# Reading the interface between a minibinder and a DUF3764 protein

The target is a DUF3764 domain-containing protein from *Prochlorococcus marinus*, or possibly one domain of it. The binding site combines a helical surface with neighboring strands and a loop. Every structure and outcome described here is a computer prediction, not an experimental measurement.

Target sequence: MTRKITTLISFNIETKFEEWIKIFDSKESDLRHSEFDIKTLFRGLSKDDPKKFICINQATEANIQKFVKANSKWIKIHKVNFSYMEESSWI

Starting binder, 89 residues: SEEETVMDAFVEGMSRIMDKRGVPRGKTPARMMVIMQVWEKFKEVYDVSEIYNLGLSEEELEDVLEEKAEKFLEKNPEFLELIEIIRRN

At the outset, the binder's second helix lies against the target's Ile64, Gln65, Val68, Lys69 and Ser72. Its first helix also reaches Lys69, while its C-terminal end meets the target loop around Phe82 and Ser83. Each candidate makes one replacement in the binder and is compared with the reference, the best design so far.

## The two ends of the second helix

The first candidate changes glutamate 40 to tyrosine. The glutamate rests against the target's Lys73 and forms a salt bridge with it. Predicted affinity decreases, and the complex cannot be modelled with confidence. Losing a negative charge near the lysine is a plausible cause, so the starting design remains the reference.

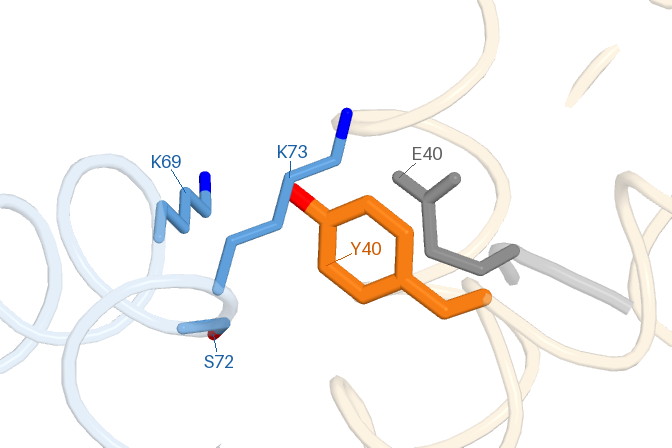
Glutamate 40 to tyrosine near the target's Lys69, Ser72 and Lys73, with the old side chain gray, the new one orange and target residues blue. Throughout, dashed lines are the polar contacts of just the one model drawn; the text follows the consensus of the predictions, so the two can differ.

At the other end of the helix comes threonine 28 to isoleucine. The threonine lies against the target's Gln65, and its backbone hydrogen-bonds to the target's Glu87. This replacement is predicted to boost binding. Isoleucine keeps both interactions and also reaches the target's Glu61 and Ile64. It has threonine's branched shape but is larger and nonpolar, which probably lets it cover more of the target helix. This candidate becomes the reference.

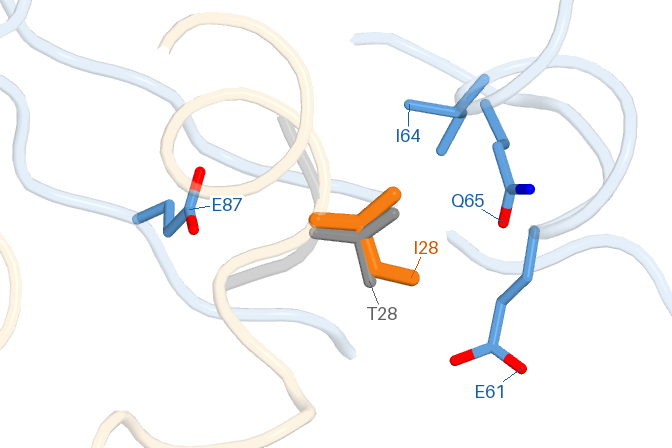
Threonine 28 to isoleucine beside the target's Glu61, Ile64, Gln65 and Glu87.

## The last helix and the loop before the second

Isoleucine 85, in the binder's fifth helix, leans on the target's Ser83. Changing isoleucine 85 to leucine is predicted to be neutral, and the reference stands. Leucine only grazes Ser83, which suggests that close packing here contributes little.

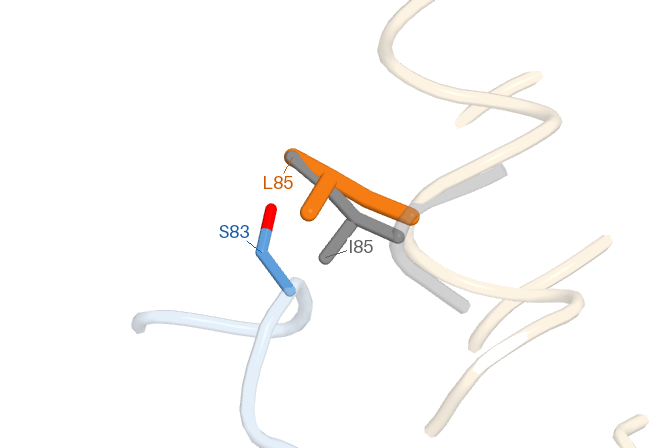
Isoleucine 85 to leucine next to the target's Ser83.

The next replacement is glycine 26 to aspartate, in a binder loop that just brushes the target's Glu87 and Ser89. It is predicted to be harmless but brings no gain, so it is not kept. The aspartate skims Glu87 alone. Elsewhere, the binder's Ile28 loses its backbone hydrogen bond to Glu87, and the binder's Lys43 comes near the like-charged target Lys73. The contacts do not explain why these shifts cost so little.

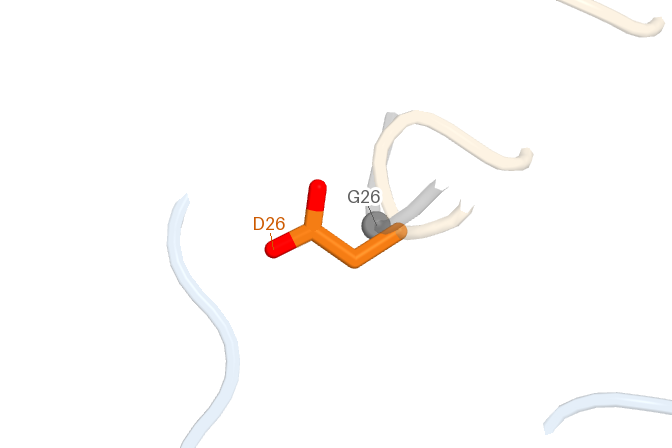
Glycine 26 to aspartate, with no target residue near enough to be drawn.

## Along the second helix

In the current reference, the binder's Gln37 makes only glancing contact with the target's Lys76. Changing glutamine 37 to arginine is predicted to diminish binding, and no dependable bound arrangement emerges. A positive charge near Lys76 could be unfavorable, though that may not be the whole cause.

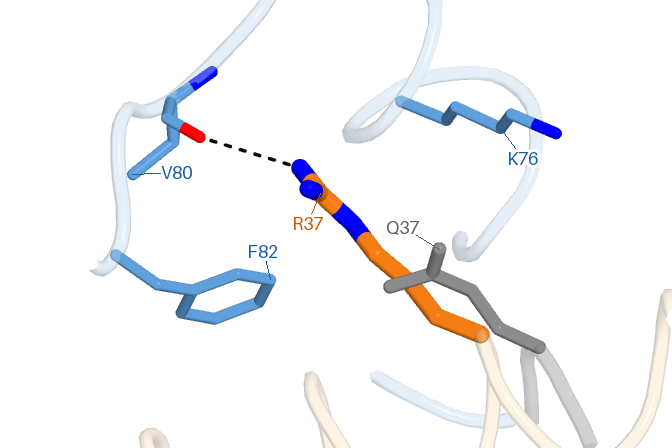
Glutamine 37 to arginine near the target's Lys76, Val80 and Phe82.

Another candidate changes the same lightly engaged residue, glutamine 37, to isoleucine. Predicted affinity decreases here too, again without a trustworthy model of the complex. Isoleucine is uncharged, so repulsion cannot account for both results. The position may suit a flexible, neutral, polar side chain, but its sparse contacts leave the reason open. Glutamine stays.

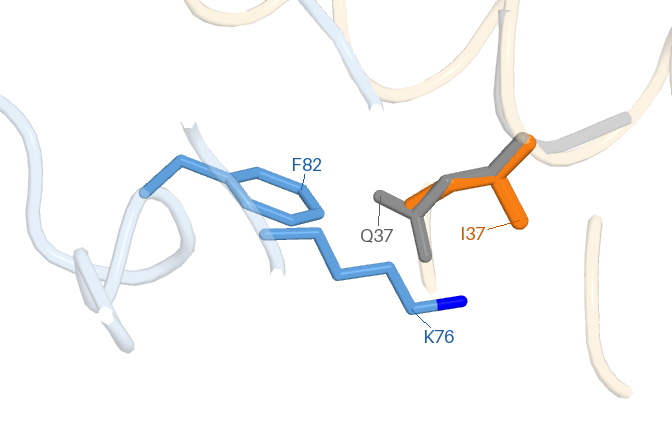
Glutamine 37 to isoleucine near the target's Lys76 and Phe82.

Near the start of the helix, the binder's Ala30 sits at the fringe of the target's Met85 and Glu87. The replacement alanine 30 to glutamate is predicted to be strongly deleterious, leaving the binder's placement uncertain. A longer, acidic side chain probably crowds this stretch of the target and may repel Glu87. A residue with few contacts can still have little room to grow.

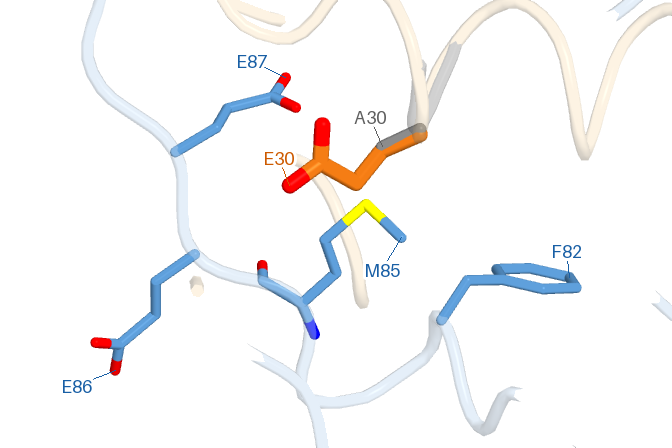
Alanine 30 to glutamate, laid onto the reference pose, with the target's Phe82, Met85, Glu86 and Glu87.

Next is methionine 32 to tryptophan. The methionine nestles among the target's Gln65, Val68 and Lys69, in the middle of the helical surface. Predicted affinity decreases sharply, and no reliable pose is found. Methionine can bend to follow a surface, whereas a broad, rigid ring system probably cannot fit between these helices.

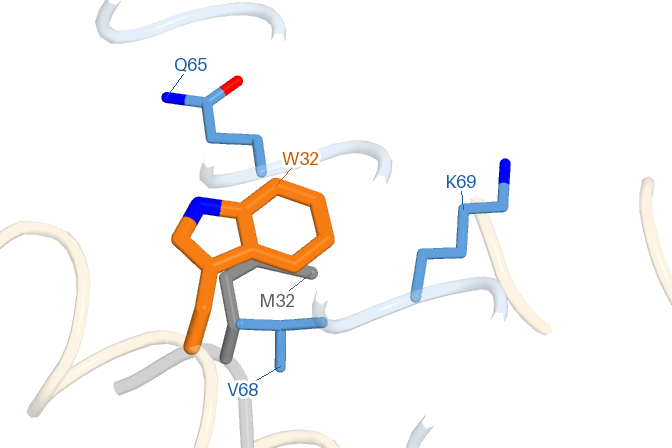
Methionine 32 to tryptophan against the target's Gln65, Val68 and Lys69.

## The C-terminus and the facing helices

The binder's last residue, Asn89, hydrogen-bonds to the backbone of the target's Ser83. Changing asparagine 89 to tryptophan is predicted to be very harmful, and the model no longer settles on a convincing complex. The large ring may be difficult to accommodate beside the target loop.

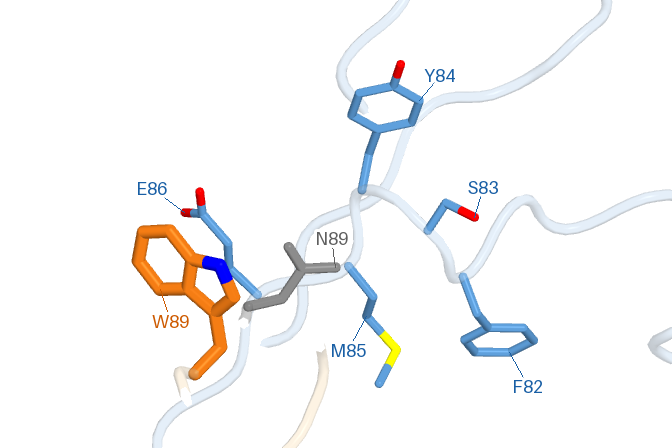
Asparagine 89 to tryptophan beside the target's Phe82 through Glu86.

Back in the second helix, a candidate changes methionine 32 to phenylalanine, at the spot bordered by the target's Gln65, Val68 and Lys69. This is predicted to diminish binding greatly, with no credible docked structure. Phenylalanine is nonpolar and smaller than tryptophan, so hydrophobicity alone seems insufficient. Shape and flexibility probably matter too.

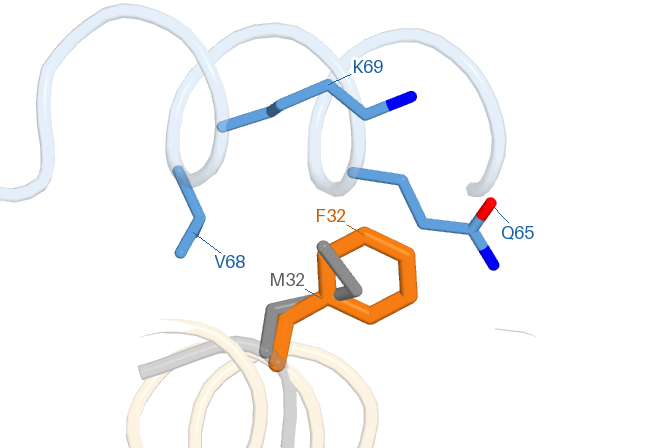
Methionine 32 to phenylalanine against the target's Gln65, Val68 and Lys69.

The following replacement is glutamate 40 to lysine. In the present reference, the glutamate only lightly touches the target's Lys73. The change is predicted to be severely deleterious, and the bound pose is left unresolved. Reversing the charge likely turns attraction into repulsion, since electrostatic forces act even without tight packing. Together with the tyrosine result, this points to a preference for an acid here.

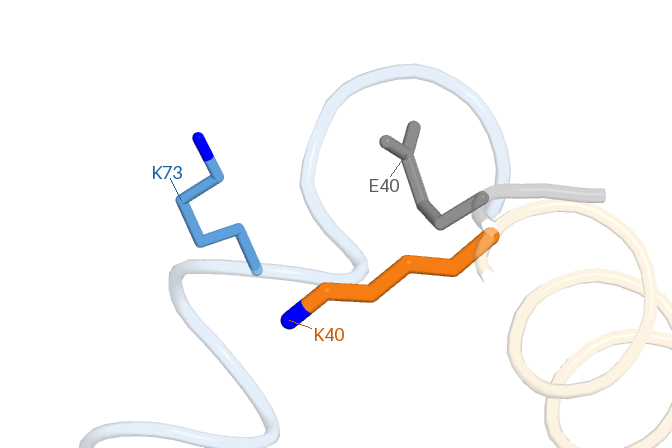
Glutamate 40 to lysine opposite the target's Lys73.

One helical turn earlier, the binder's Met36 lies across the target's Lys69 and Ser72. With methionine 36 changed to aspartate, predicted affinity decreases steeply and the complex becomes uncertain. An acid might seem a good partner for Lys69, but aspartate is short, costly to bury and poor at supporting a helix. It probably cannot replace methionine's packing.

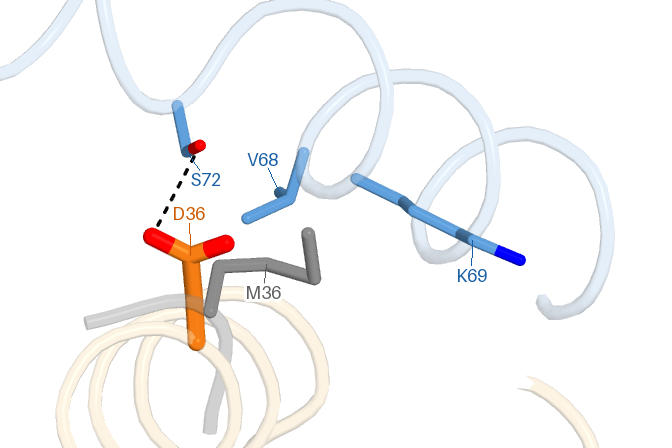
Methionine 36 to aspartate facing the target's Val68, Lys69 and Ser72.

## Beside the target loop

Isoleucine 85 to asparagine puts a polar group in place of the binder side chain resting on the target's Ser83. The effect is predicted to be neutral, and the reference is unchanged. Asparagine makes no lasting contact with the target, and the binder's Lys43 moves close to the target's similarly charged Lys73. As with leucine, the contact with Ser83 appears dispensable.

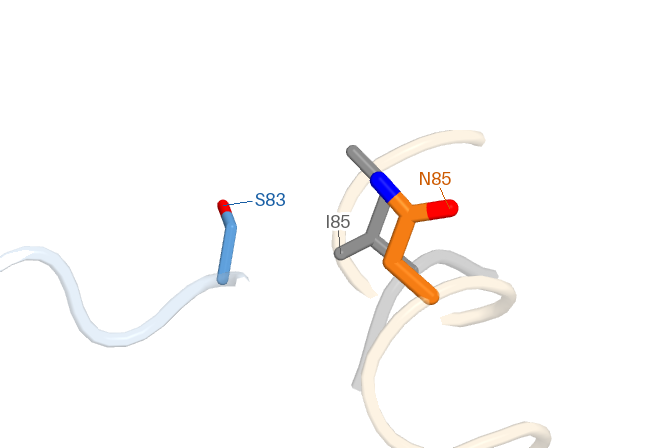
Isoleucine 85 to asparagine next to the target's Ser83.

The next candidate changes asparagine 89 to histidine, replacing the binder's hydrogen-bonding partner for the backbone of the target's Ser83. It is predicted to be harmless, though no better, and is set aside. Histidine loosely touches the target's Ser83, Met85 and Glu86. The bond to Ser83 is gone, as is the backbone bond from the binder's Ile28 to the target's Glu87. Losing the Ser83 bond therefore seems tolerable, which makes bulk the likelier problem with tryptophan.

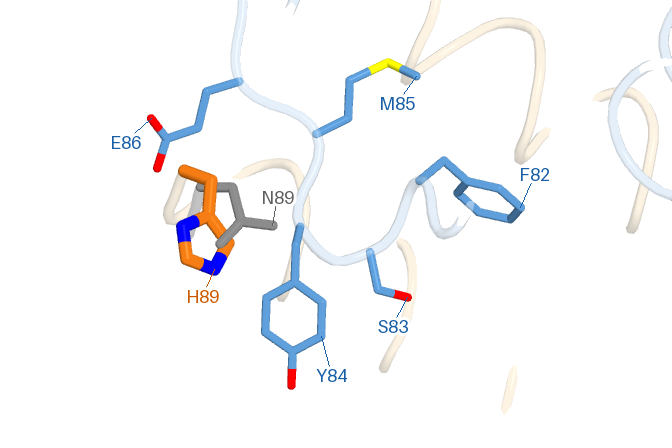
Asparagine 89 to histidine beside the target's Phe82 through Glu86.

## Across the target helix and toward the strands

Isoleucine 28 to histidine alters the binder residue that covers the target's Glu61, Ile64 and Gln65 and bonds through its backbone to Glu87. This replacement is predicted to be highly harmful, and it yields no reliable complex. Threonine and isoleucine both branch next to the backbone, and a flat, polar ring may fit this space less well than either.

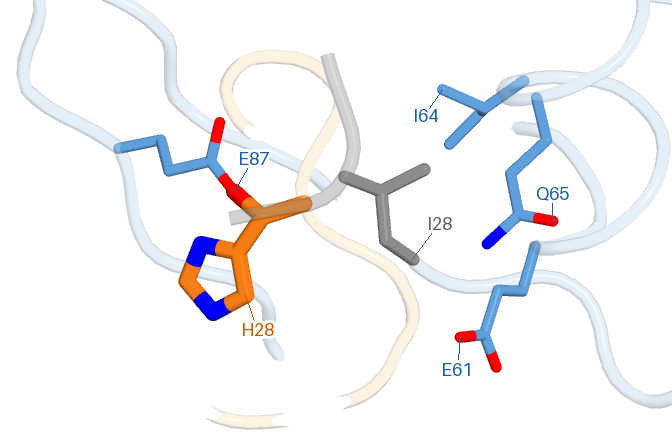
Isoleucine 28 to histidine beside the target's Glu61, Ile64, Gln65 and Glu87.

Methionine 32 to lysine again changes the binder's contact with the target's Gln65, Val68 and Lys69. Predicted affinity decreases dramatically, with no well-defined pose. Lysine is long and flexible, but it would put a positive charge beside Val68 and Lys69. The three replacements together suggest that this position needs both flexibility and nonpolar character.

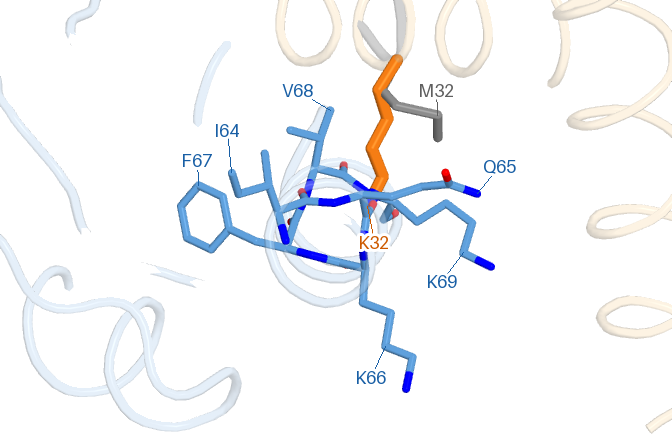
Methionine 32 to lysine, laid onto the reference pose, with the target's Ile64 through Lys69.

In the binder's first helix, Asp8 forms a salt bridge with the target's Lys69. Changing aspartate 8 to histidine is predicted to diminish binding severely, and the binder cannot be placed with confidence. Histidine is mostly uncharged at neutral pH, so the lysine probably loses a valuable partner while still hemmed in by the binder's methionines.

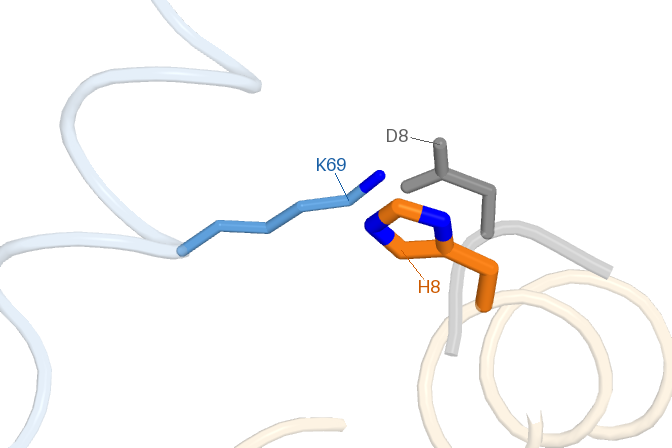
Aspartate 8 to histidine opposite the target's Lys69.

The binder's Pro29, early in the second helix, rests on the target's Ile64, Met85 and Glu87. Changing proline 29 to leucine is predicted to be strongly beneficial, and this candidate becomes the reference. Leucine reaches the target's Ile9, stays against Met85 and forms a backbone hydrogen bond to Glu87. New backbone bonds also link the binder's Gly26 to the target's Ser89 and its Ala30 to Glu87, while the binder's Asn89 gains a bond to the backbone of Met85.

Some packing is lost: the binder's Lys27, Ile28 and Met33 ease away from the target's Glu87, Gln65 and Ser72, respectively. The trade probably pays because leucine both reaches a nonpolar patch and supplies the backbone NH that proline lacks. This single replacement cannot separate those effects.

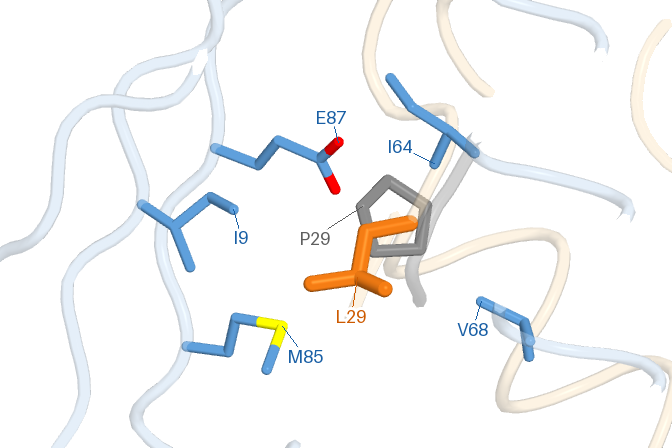
Proline 29 to leucine among the target's Ile9, Ile64, Val68, Met85 and Glu87.

## The assembled interface

The best design overall carries threonine 28 to isoleucine and proline 29 to leucine. Its predicted binding is far better than that of the starting design, and its interface is modelled with confidence.

Final binder: SEEETVMDAFVEGMSRIMDKRGVPRGKILARMMVIMQVWEKFKEVYDVSEIYNLGLSEEELEDVLEEKAEKFLEKNPEFLELIEIIRRN

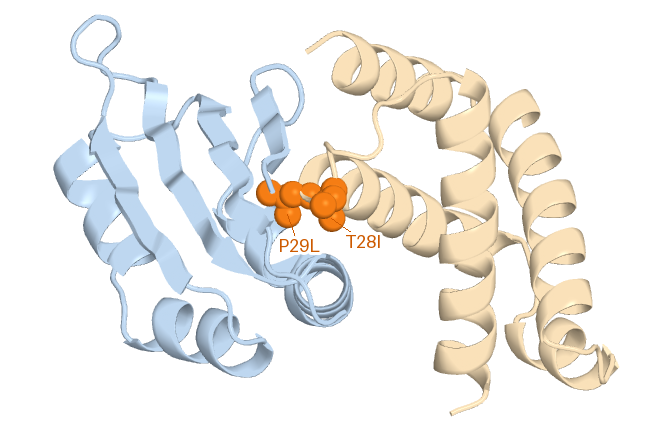
The whole final complex, with the target pale blue, the binder pale orange and the side chains that differ from the start as orange spheres.

## What this target wants from a binder

The predictions favor aliphatic side chains at the start of the binder's second helix: isoleucine at 28 against the target's Glu61 and Ile64, and leucine at 29 against Ile9 and Met85. The backbone here should be free to hydrogen-bond to the target's Glu87, with a small residue such as alanine at 30.

Farther along, they favor flexible, nonpolar methionines at binder positions 32 and 36, covering the target's Val68 and Lys69. The binder's Met33, never varied here, extends that packing to Ile75 and Phe82. Acids are preferred at binder positions 8 and 40, toward the target's Lys69 and Lys73, and glutamine is the best residue tried at 37.

The predictions argue against rings at binder positions 28 and 32, charges at 30, 32 and 36, arginine or isoleucine at 37, loss of the acid at 8 or 40, and tryptophan at 89. Position 85 tolerates leucine or asparagine, 26 accepts aspartate and 89 accepts histidine, but none of these brings a predicted gain.